Nanobody swaps against a PqqD family protein, residue by residue

The surface this nanobody covers on its target, a PqqD family protein from Bacillota, is a greasy patch of β-strand bordered by acidic side chains. A binder here has two jobs: fill the hydrophobic patch and answer the negative charge. Nothing below was measured at the bench; structures and effects alike come from a structure prediction model, and whether any of these designs really binds is unknown.

Target sequence: MYKLNEEKMFYDIADGQAIVINFVTGMYYGASALGSMVLDALMQGKAPKQIVDLIKNNEGCVVDIDQRVERFIAALTEKEIFISDDQPYSQESMGDFVVVDGDYSLELNEFAEVQDLLLADPVHDVEADMGWPRLKEED
Starting nanobody, the first reference: EVQLVESGGGLVQTGDSLRLSCAASGSVFNIKLMAWFRQAPGKQRELVARVDSNGRTRYADFAKVRFTISRDTAKQTVYLQMSSLRPEDTAVYYCAVIARGQLYWGQGTQVTVSS

Predicted structure:
């Protein structure tokens, strides 16, 4: 399975969005709402196939979701965010993946400033009103 | 915004001990991580030690035996106790903090270890 490269990376949720920070380079990484859920599931040790199957429970799921998940994991590995671990995948059940607004994007985005990450893929207005934390003007 | 002020650096001899301090001020709520990094001339910045909000610590291999990170949550201050210092430990030591999804750096404090 994959695990966070804790020597170089920190993972956190800020204003409802998953953020990865590379301490060595100072770069920030973000993804879509779906990408944040996939990243969190991978951090819990879930198998990629299990994640794909859960996403497929959404009506109208894109036909290439398995390839998108594979490319997302490859990007995380290429950036050294995840490293390989010989541990078996977790067998624990997880909740459903709900895809918001039909957005199946799973691209990993890199930013020099956290502000650029938040502006490029903010928690959208509808999501914030429906229970996701909105971006704060404080800071 | 978080401001970080490092102190405790200086010139010492091989075998000496030194305690670095880093005080965080400003918008200091929700600090998730406090850490020390160092950078020697011509080298990349490297992790020395980190401590999260649950008190879990992690050390670089070179630091595991000789250095100890600790935090005082009431003062929002992180410390690095360095023992048995060697010339190879000569570097600028930086404090780093993650709060509310943002990474903040201090200005650095010079540690110089003479033979």
């Amino acid at each position: 399975m994959y695990k966070l490269n804790e020597e170089k990376m920190f993972y956190d949720i800020a204003d409802g969005q998953a953020i990865v920070i590379n301490f060595v380079t100072g770069m920030y990484y973000g993804a879509s709402a779906l990408g944040s859920m996939v990243l969190d599931a991978l951090m819990q040790g879930k198998a990629p196939k299990q994640i794909v199957d859960l996403i497929k429970n959404n009506e109208g799921c894109v036909v290439d979701i398995d390839q998108r998940v594979e490319r997302f994991i490859a990007a995380l590995t290429e950036k050294e965010i995840f490293i390989s671990d010989d541990q078996p995948y977790s067998q624990e059940s997880m909740g459903d993946f709900v895809v918001v607004d039909g957005d199946y994007s799973l691209e990993l985005n890199e930013f020099a400033e956290v502000q650029d990450l938040l502006l490029a893929d903010p928690v959208h207005d509808v999501e914030a009103d429906m229970g996701w934390p909105r971006l704060k003007e404080e800071d | 915004e978080v401001q970080l002020v490092e102190s405790g650096g200086g010139l010492v001899q091989t075998g000496d001990s030194l305690r670095l301090s880093c005080a965080a001020s400003g918008s200091v709520f929700n600090i998730k991580l406090m850490a020390w990094f160092r950078q020697a001339p011509g080298k990349q910045r490297e992790l020395v030690a980190r401590v999260d909000s649950n008190g879990r610590t992690r050390y670089a291999d070179f630091a595991k035996v000789r250095f100890t990170i600790s935090r005082d949550t009431a003062k929002q201050t992180v410390y690095l106790q360095m023992s048995s210092l060697r010339p190879e430990d000569t570097a600028v030591y930086y404090c780093a903090v993650i709060a509310r999804g943002q990474l903040y750096w201090g200005q650095g404090t010079q540690v110089t270890v003479s033979s």

Numbering is sequential along each chain, not an antibody scheme. On the target, Phe10, Ile21 and Phe23 form the greasy centre, Tyr28 and Val114 lie nearby, and Glu6, Glu7 and Asp12 supply the charge. On the nanobody, CDR1 and CDR3 cover the centre while CDR2 reaches towards Glu6. Each variant is compared with the reference, meaning the best design so far.

1. The first variant is Lys32Trp, in CDR1. The reference's Lys32 packs against the target's Phe10 and forms a salt bridge with Asp12. The swap is predicted to impair binding, so the reference stays. The model doesn't place Trp32 with confidence, so its new contacts can't be read. A likely reason is charge: tryptophan is aromatic and could suit Phe10, but it can't pair with Asp12 as lysine does.

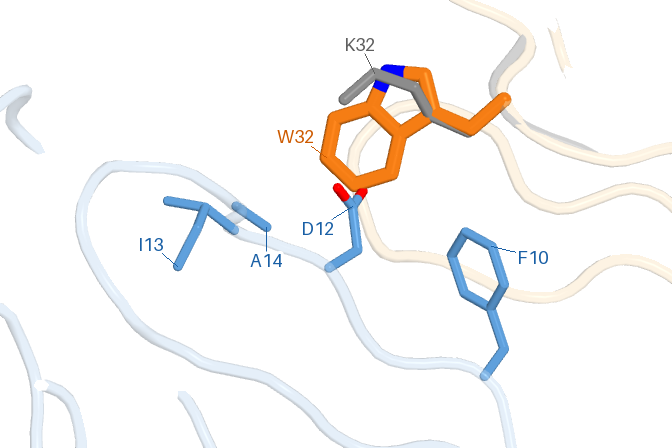
Lys32Trp laid onto the earlier design's pose, near the target's Phe10 and Asp12 (old side chain gray, new one orange, target residues blue). The close-ups each come from a single predicted structure, whose polar contacts are dashed; the text counts only contacts that most of the models share.

2. Next comes Arg50Asn, in CDR2. The side chain of Arg50 hydrogen-bonds to the target's backbone at Glu6 and Met9. This variant is expected to reduce affinity, and the reference is unchanged. The placement of Asn50 is too uncertain to interpret. Asparagine can still hydrogen-bond, but it is shorter and uncharged, so it probably can't replace arginine beside this acidic edge.

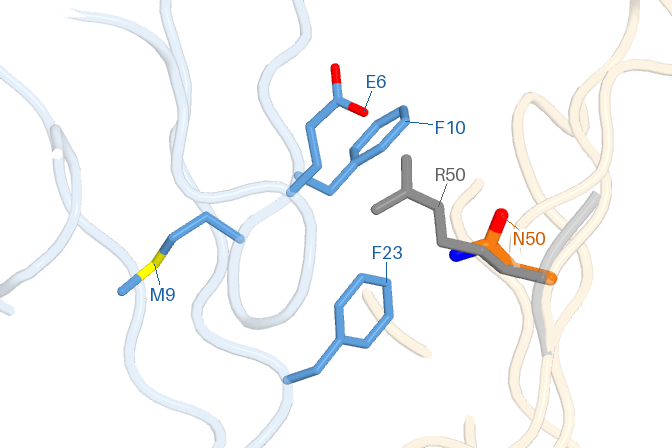
Arg50Asn laid onto the earlier design's pose, with the target's Glu6, Met9, Phe10 and Phe23.

3. This variant pairs Asn30Asp in CDR1 with Arg58Val in CDR2. Asn30 has no steady contact with the target, while Arg58 packs against Glu6 and forms a salt bridge with it, as the neighbouring Arg56 also does. Asn30Asp + Arg58Val is predicted to bind better and becomes the new reference. Val58 still packs against Glu6, Asp30 touches nothing steadily, and the pose shifts: the nanobody's Leu47 now rests on Glu7, while its Asp61 comes near that same acid, a like-charge approach. These contacts don't explain the gain, since a salt bridge is lost, and the two swaps can't be credited separately.

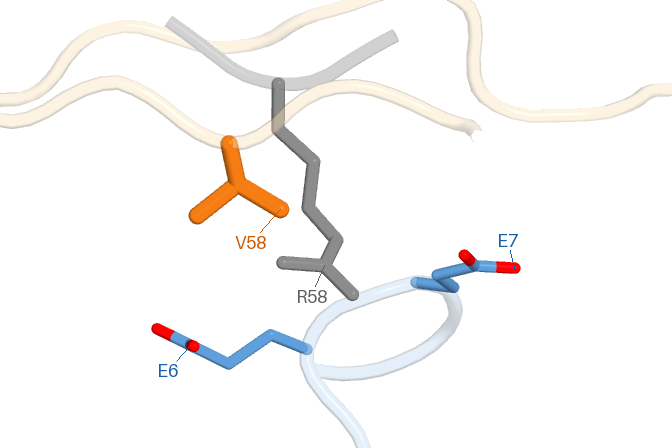
Arg58Val, with the target's Glu6 and Glu7.

4. Two CDR3 swaps come together here: Ile98Pro + Leu103Met. Ile98 packs on Phe10, Ile21 and Phe23; Leu103 packs on Ile21 and Phe23, and its backbone hydrogen-bonds to Tyr28. The variant underperforms in silico by a wide margin, and the reference holds. Neither new side chain is placed confidently. Proline restricts the backbone and may disturb the loop, but the pair leaves open which swap does the harm.

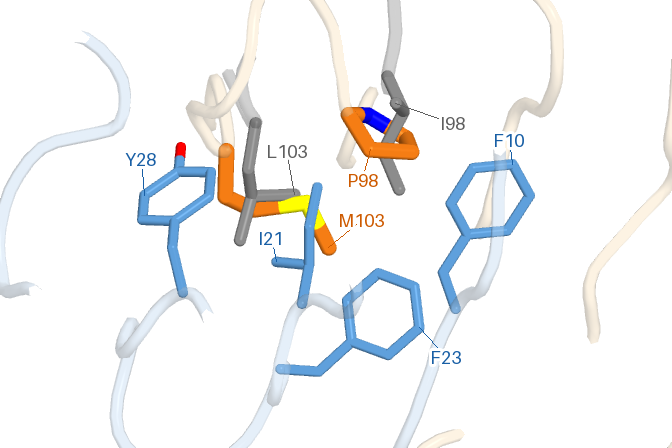
Ile98Pro and Leu103Met laid onto the earlier design's pose, with the target's Phe10, Ile21, Phe23 and Tyr28.

5. Tyr59Phe removes a single hydroxyl at the end of CDR2. Tyr59 sits at the margin, making only slight contact with the target's Glu7. The variant is predicted to bind about as well as the reference, which is kept. Phe59 has the same marginal contact, although the pose shifts somewhat. The hydroxyl probably does little for binding here.

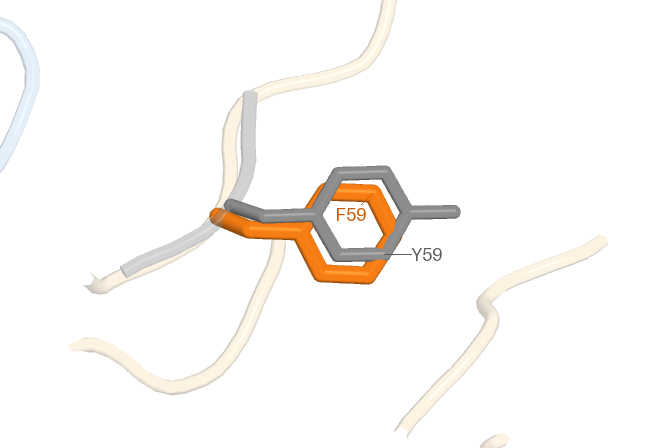
Tyr59Phe, with no target residue close enough to be drawn.

6. Leu33Met + Leu103Lys changes CDR1 and CDR3 at once. Leu33 packs on Phe10 and Phe23; Leu103 covers Ile21 and Phe23 and holds Tyr28 through its backbone. Together the swaps are predicted to impair binding severely, and the reference remains. The model is unsure where either new side chain goes. Lysine's charge is a poor match for a greasy patch, which makes it a plausible culprit, though this pair can't prove it.

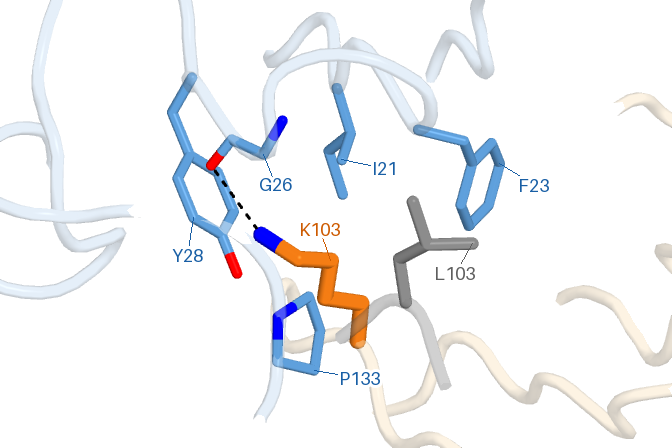
Leu103Lys, with the target's Ile21, Phe23 and Tyr28 among the residues drawn.

7. In CDR2, Arg56Leu replaces a charged side chain with a greasy one. Arg56 forms a salt bridge with the target's Glu6. The variant is predicted to bind more weakly, leaving the reference as it was. Leu56 finds no steady contact, and the pose shifts. The simplest reading is that leucine has no charge to offer Glu6.

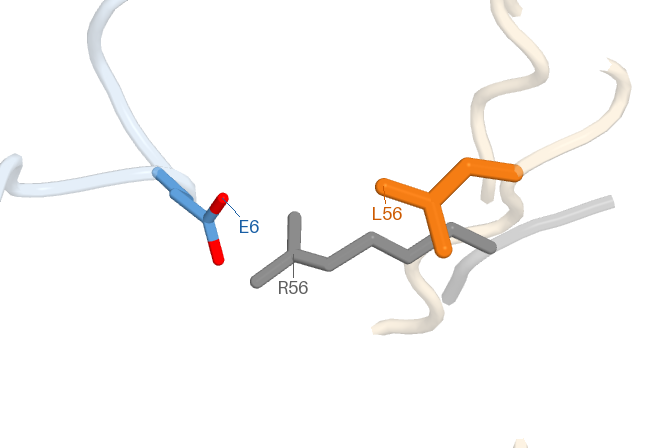
Arg56Leu, with the target's Glu6.

8. Ile98Met tests the centre of CDR3 on its own. Ile98 packs on Phe10, Ile21 and Phe23. Computed binding falls steeply, and the reference is retained. Met98 reaches Phe10, Asp12 and Ile21, and the whole pose moves. Arg50 now packs on Phe23, the backbone of Gly101 hydrogen-bonds to Asp12, and Leu103 packs on Tyr28. In exchange, Leu47 leaves Glu7, Val58 leaves Glu6, and Arg50 loses its hydrogen bond to the Met9 backbone. Methionine's longer side chain may force this rearrangement, whose new contacts don't seem to repay the old ones.

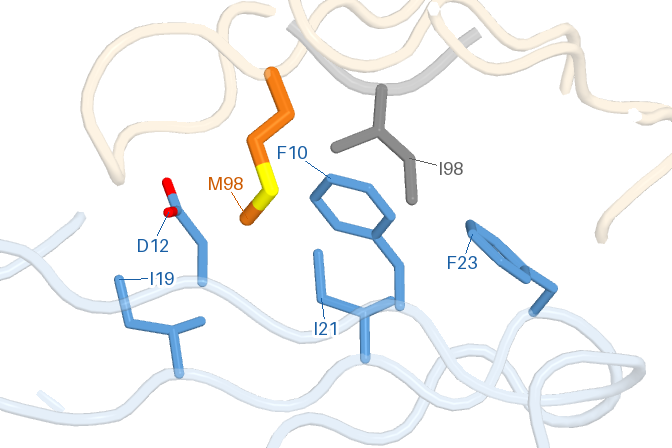
Ile98Met, with the target's Phe10, Asp12, Ile21 and Phe23 among the residues drawn.

9. Gly101Ser adds a small hydroxyl-bearing side chain in CDR3. Gly101 lies near Ile21, Tyr28 and Val114 but makes only glancing contact with them. The variant outperforms the reference in silico and takes its place. With a shift in pose, Ser101 hydrogen-bonds to the target's Asp12. A polar group facing an acid is a reasonable explanation for the gain.

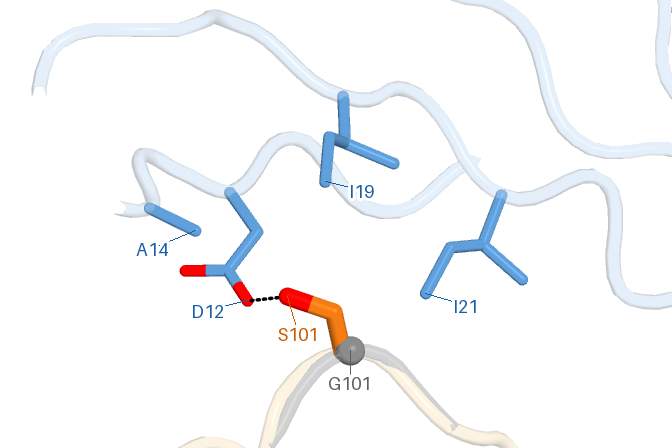
Gly101Ser, with the old binder laid onto the new pose, near the target's Asp12 and Ile21.

10. Lys32Leu returns to CDR1. In the current reference, Lys32 packs on Phe10 and pairs with Asp12 in a salt bridge. This swap is predicted to bind worse, so the reference stands. Leu32 keeps the packing on Phe10 but has nothing for Asp12. As with tryptophan at this position, the missing positive charge is the likely cost.

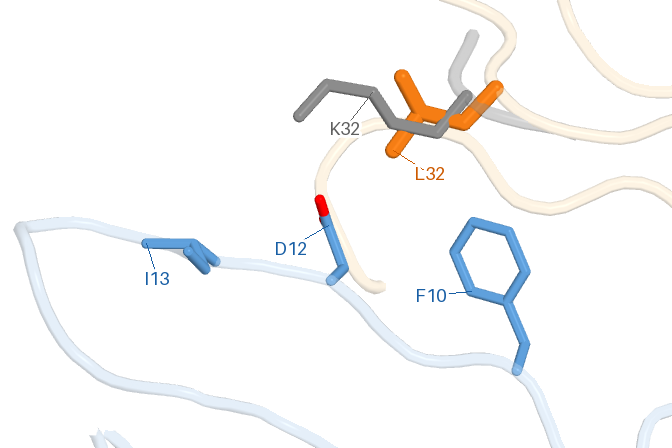
Lys32Leu, with the target's Phe10 and Asp12.

11. Leu103Phe puts an aromatic ring where CDR3 meets the greasy centre. Leu103 packs on Ile21 and Phe23, and its backbone hydrogen-bonds to Tyr28. The variant is expected to reduce affinity greatly, and the reference is not replaced. Phe103 packs only on Ile21; the contact with Phe23 and the backbone hydrogen bond are both gone. The bulkier ring probably doesn't fit the space that leucine fills.

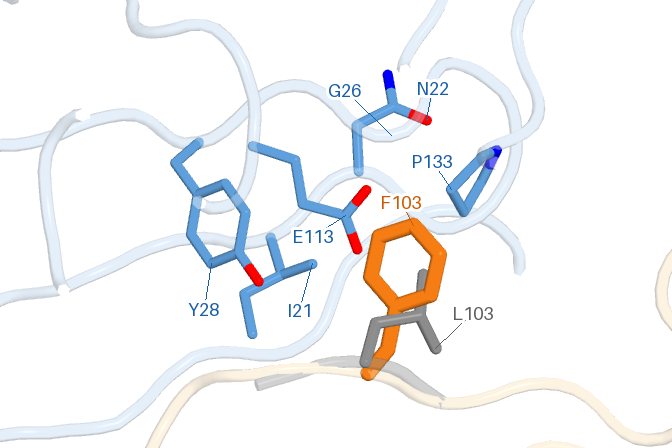
Leu103Phe, with the old binder laid onto the new pose, near the target's Ile21 and Tyr28.

12. Arg50Gly strips the side chain from a CDR2 position already tested with asparagine. In this reference, Arg50 hydrogen-bonds to the backbone of Glu6 and Met9 and also forms a salt bridge with Glu6. The variant is predicted to bind much more weakly, and the reference carries on. The local placement isn't confident. Glycine has no side chain to make any of those contacts, which likely accounts for the loss.

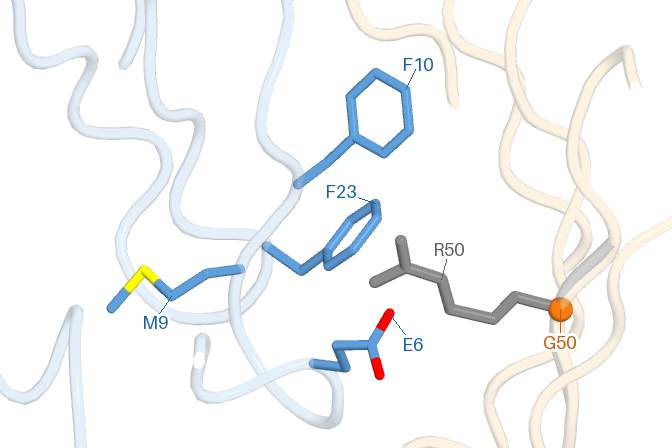
Arg50Gly laid onto the earlier design's pose, with the target's Glu6 and Met9 among the residues drawn.

13. Leu33Trp enlarges a CDR1 side chain. Leu33 packs on Phe10 and Phe23. Predicted binding is far worse, and the reference is unchanged. The model can't settle on a place for Trp33. Size is the probable problem: tryptophan is greasy enough for the patch but much larger than leucine.

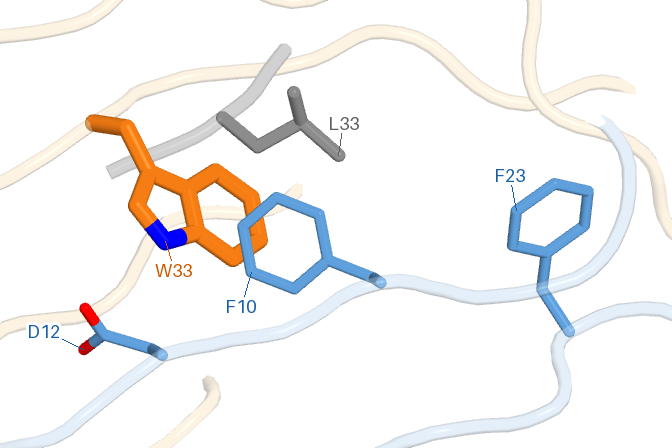
Leu33Trp, with the target's Phe10, Asp12 and Phe23.

14. Asn54Asp + Ser101Gly joins a CDR2 swap to a return to glycine in CDR3. Asn54 has no steady target contact; Ser101 hydrogen-bonds to Asp12. The pair is predicted to impair binding, and the reference keeps its place. Asp54 still touches nothing steadily, while Gly101 only grazes Ile21, Tyr28 and Trp132 in a shifted pose. Losing the hydrogen bond to Asp12 fits the result, but an added negative charge facing an acidic target could contribute too.

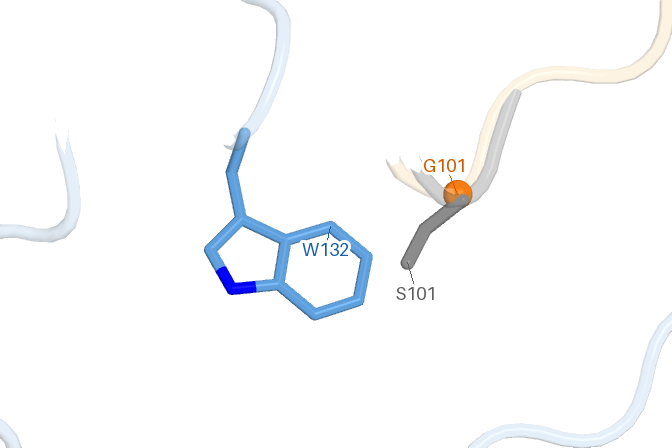
Ser101Gly, with the old binder laid onto the new pose, near the target's Trp132.

15. Ile98Val trims one carbon from the CDR3 side chain that packs on Phe10, Ile21 and Phe23. The variant is predicted to bind more tightly and becomes the reference. Val98 keeps Phe10 and Ile21 but no longer packs on Phe23, so the contacts alone don't explain the improvement. Perhaps the smaller side chain sits with less crowding, which would agree with the poor showing of the longer methionine.

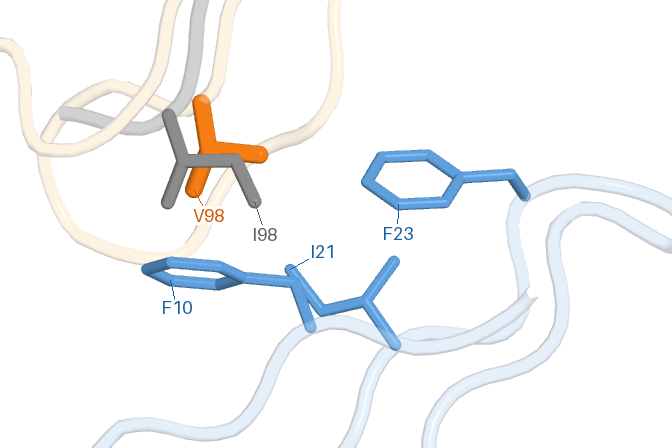
Ile98Val, with the target's Phe10, Ile21 and Phe23.

The best design overall is therefore the last reference, carrying Asn30Asp, Arg58Val, Ile98Val and Gly101Ser. It is predicted to bind far better than the starting nanobody, though the model is only moderately confident in its interface.

Final nanobody: EVQLVESGGGLVQTGDSLRLSCAASGSVFDIKLMAWFRQAPGKQRELVARVDSNGRTVYADFAKVRFTISRDTAKQTVYLQMSSLRPEDTAVYYCAVVARSQLYWGQGTQVTVSS

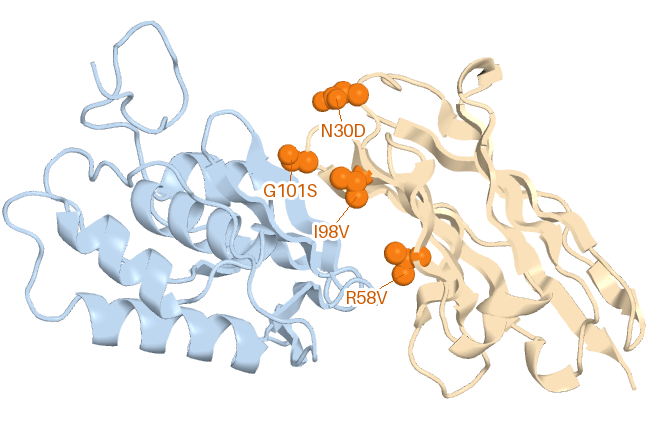
The whole final complex, target pale blue and nanobody pale orange, with the side chains that differ from the start as orange spheres.

What does this target want from a binder? The predictions favor positive charge at its acidic edge. Keep arginine at 50 and 56 for Glu6, and lysine at 32 for Asp12; every replacement tried there is predicted to bind worse, whether greasy, polar or absent.

For the greasy centre, they favor compact aliphatic side chains. Leucine suits 33 and 103, where tryptophan and phenylalanine, respectively, cost a great deal. Methionine at 33, and methionine or lysine at 103, appear only in failing pairs, so their separate effects stay open. At 98, valine is preferred to isoleucine and methionine is much worse; proline was tried only in a pair.

At 101, a small polar serine that can hydrogen-bond to Asp12 looks better than glycine. Valine at 58 is acceptable alongside Asp30, but its own share of that gain is unknown. Position 59 tolerates tyrosine or phenylalanine.

Avoid oversized side chains against Phe10, Ile21 and Phe23, and avoid giving up the positive charges that face Glu6 and Asp12. Be cautious about adding acids near the target's own, though no variant here tests that alone.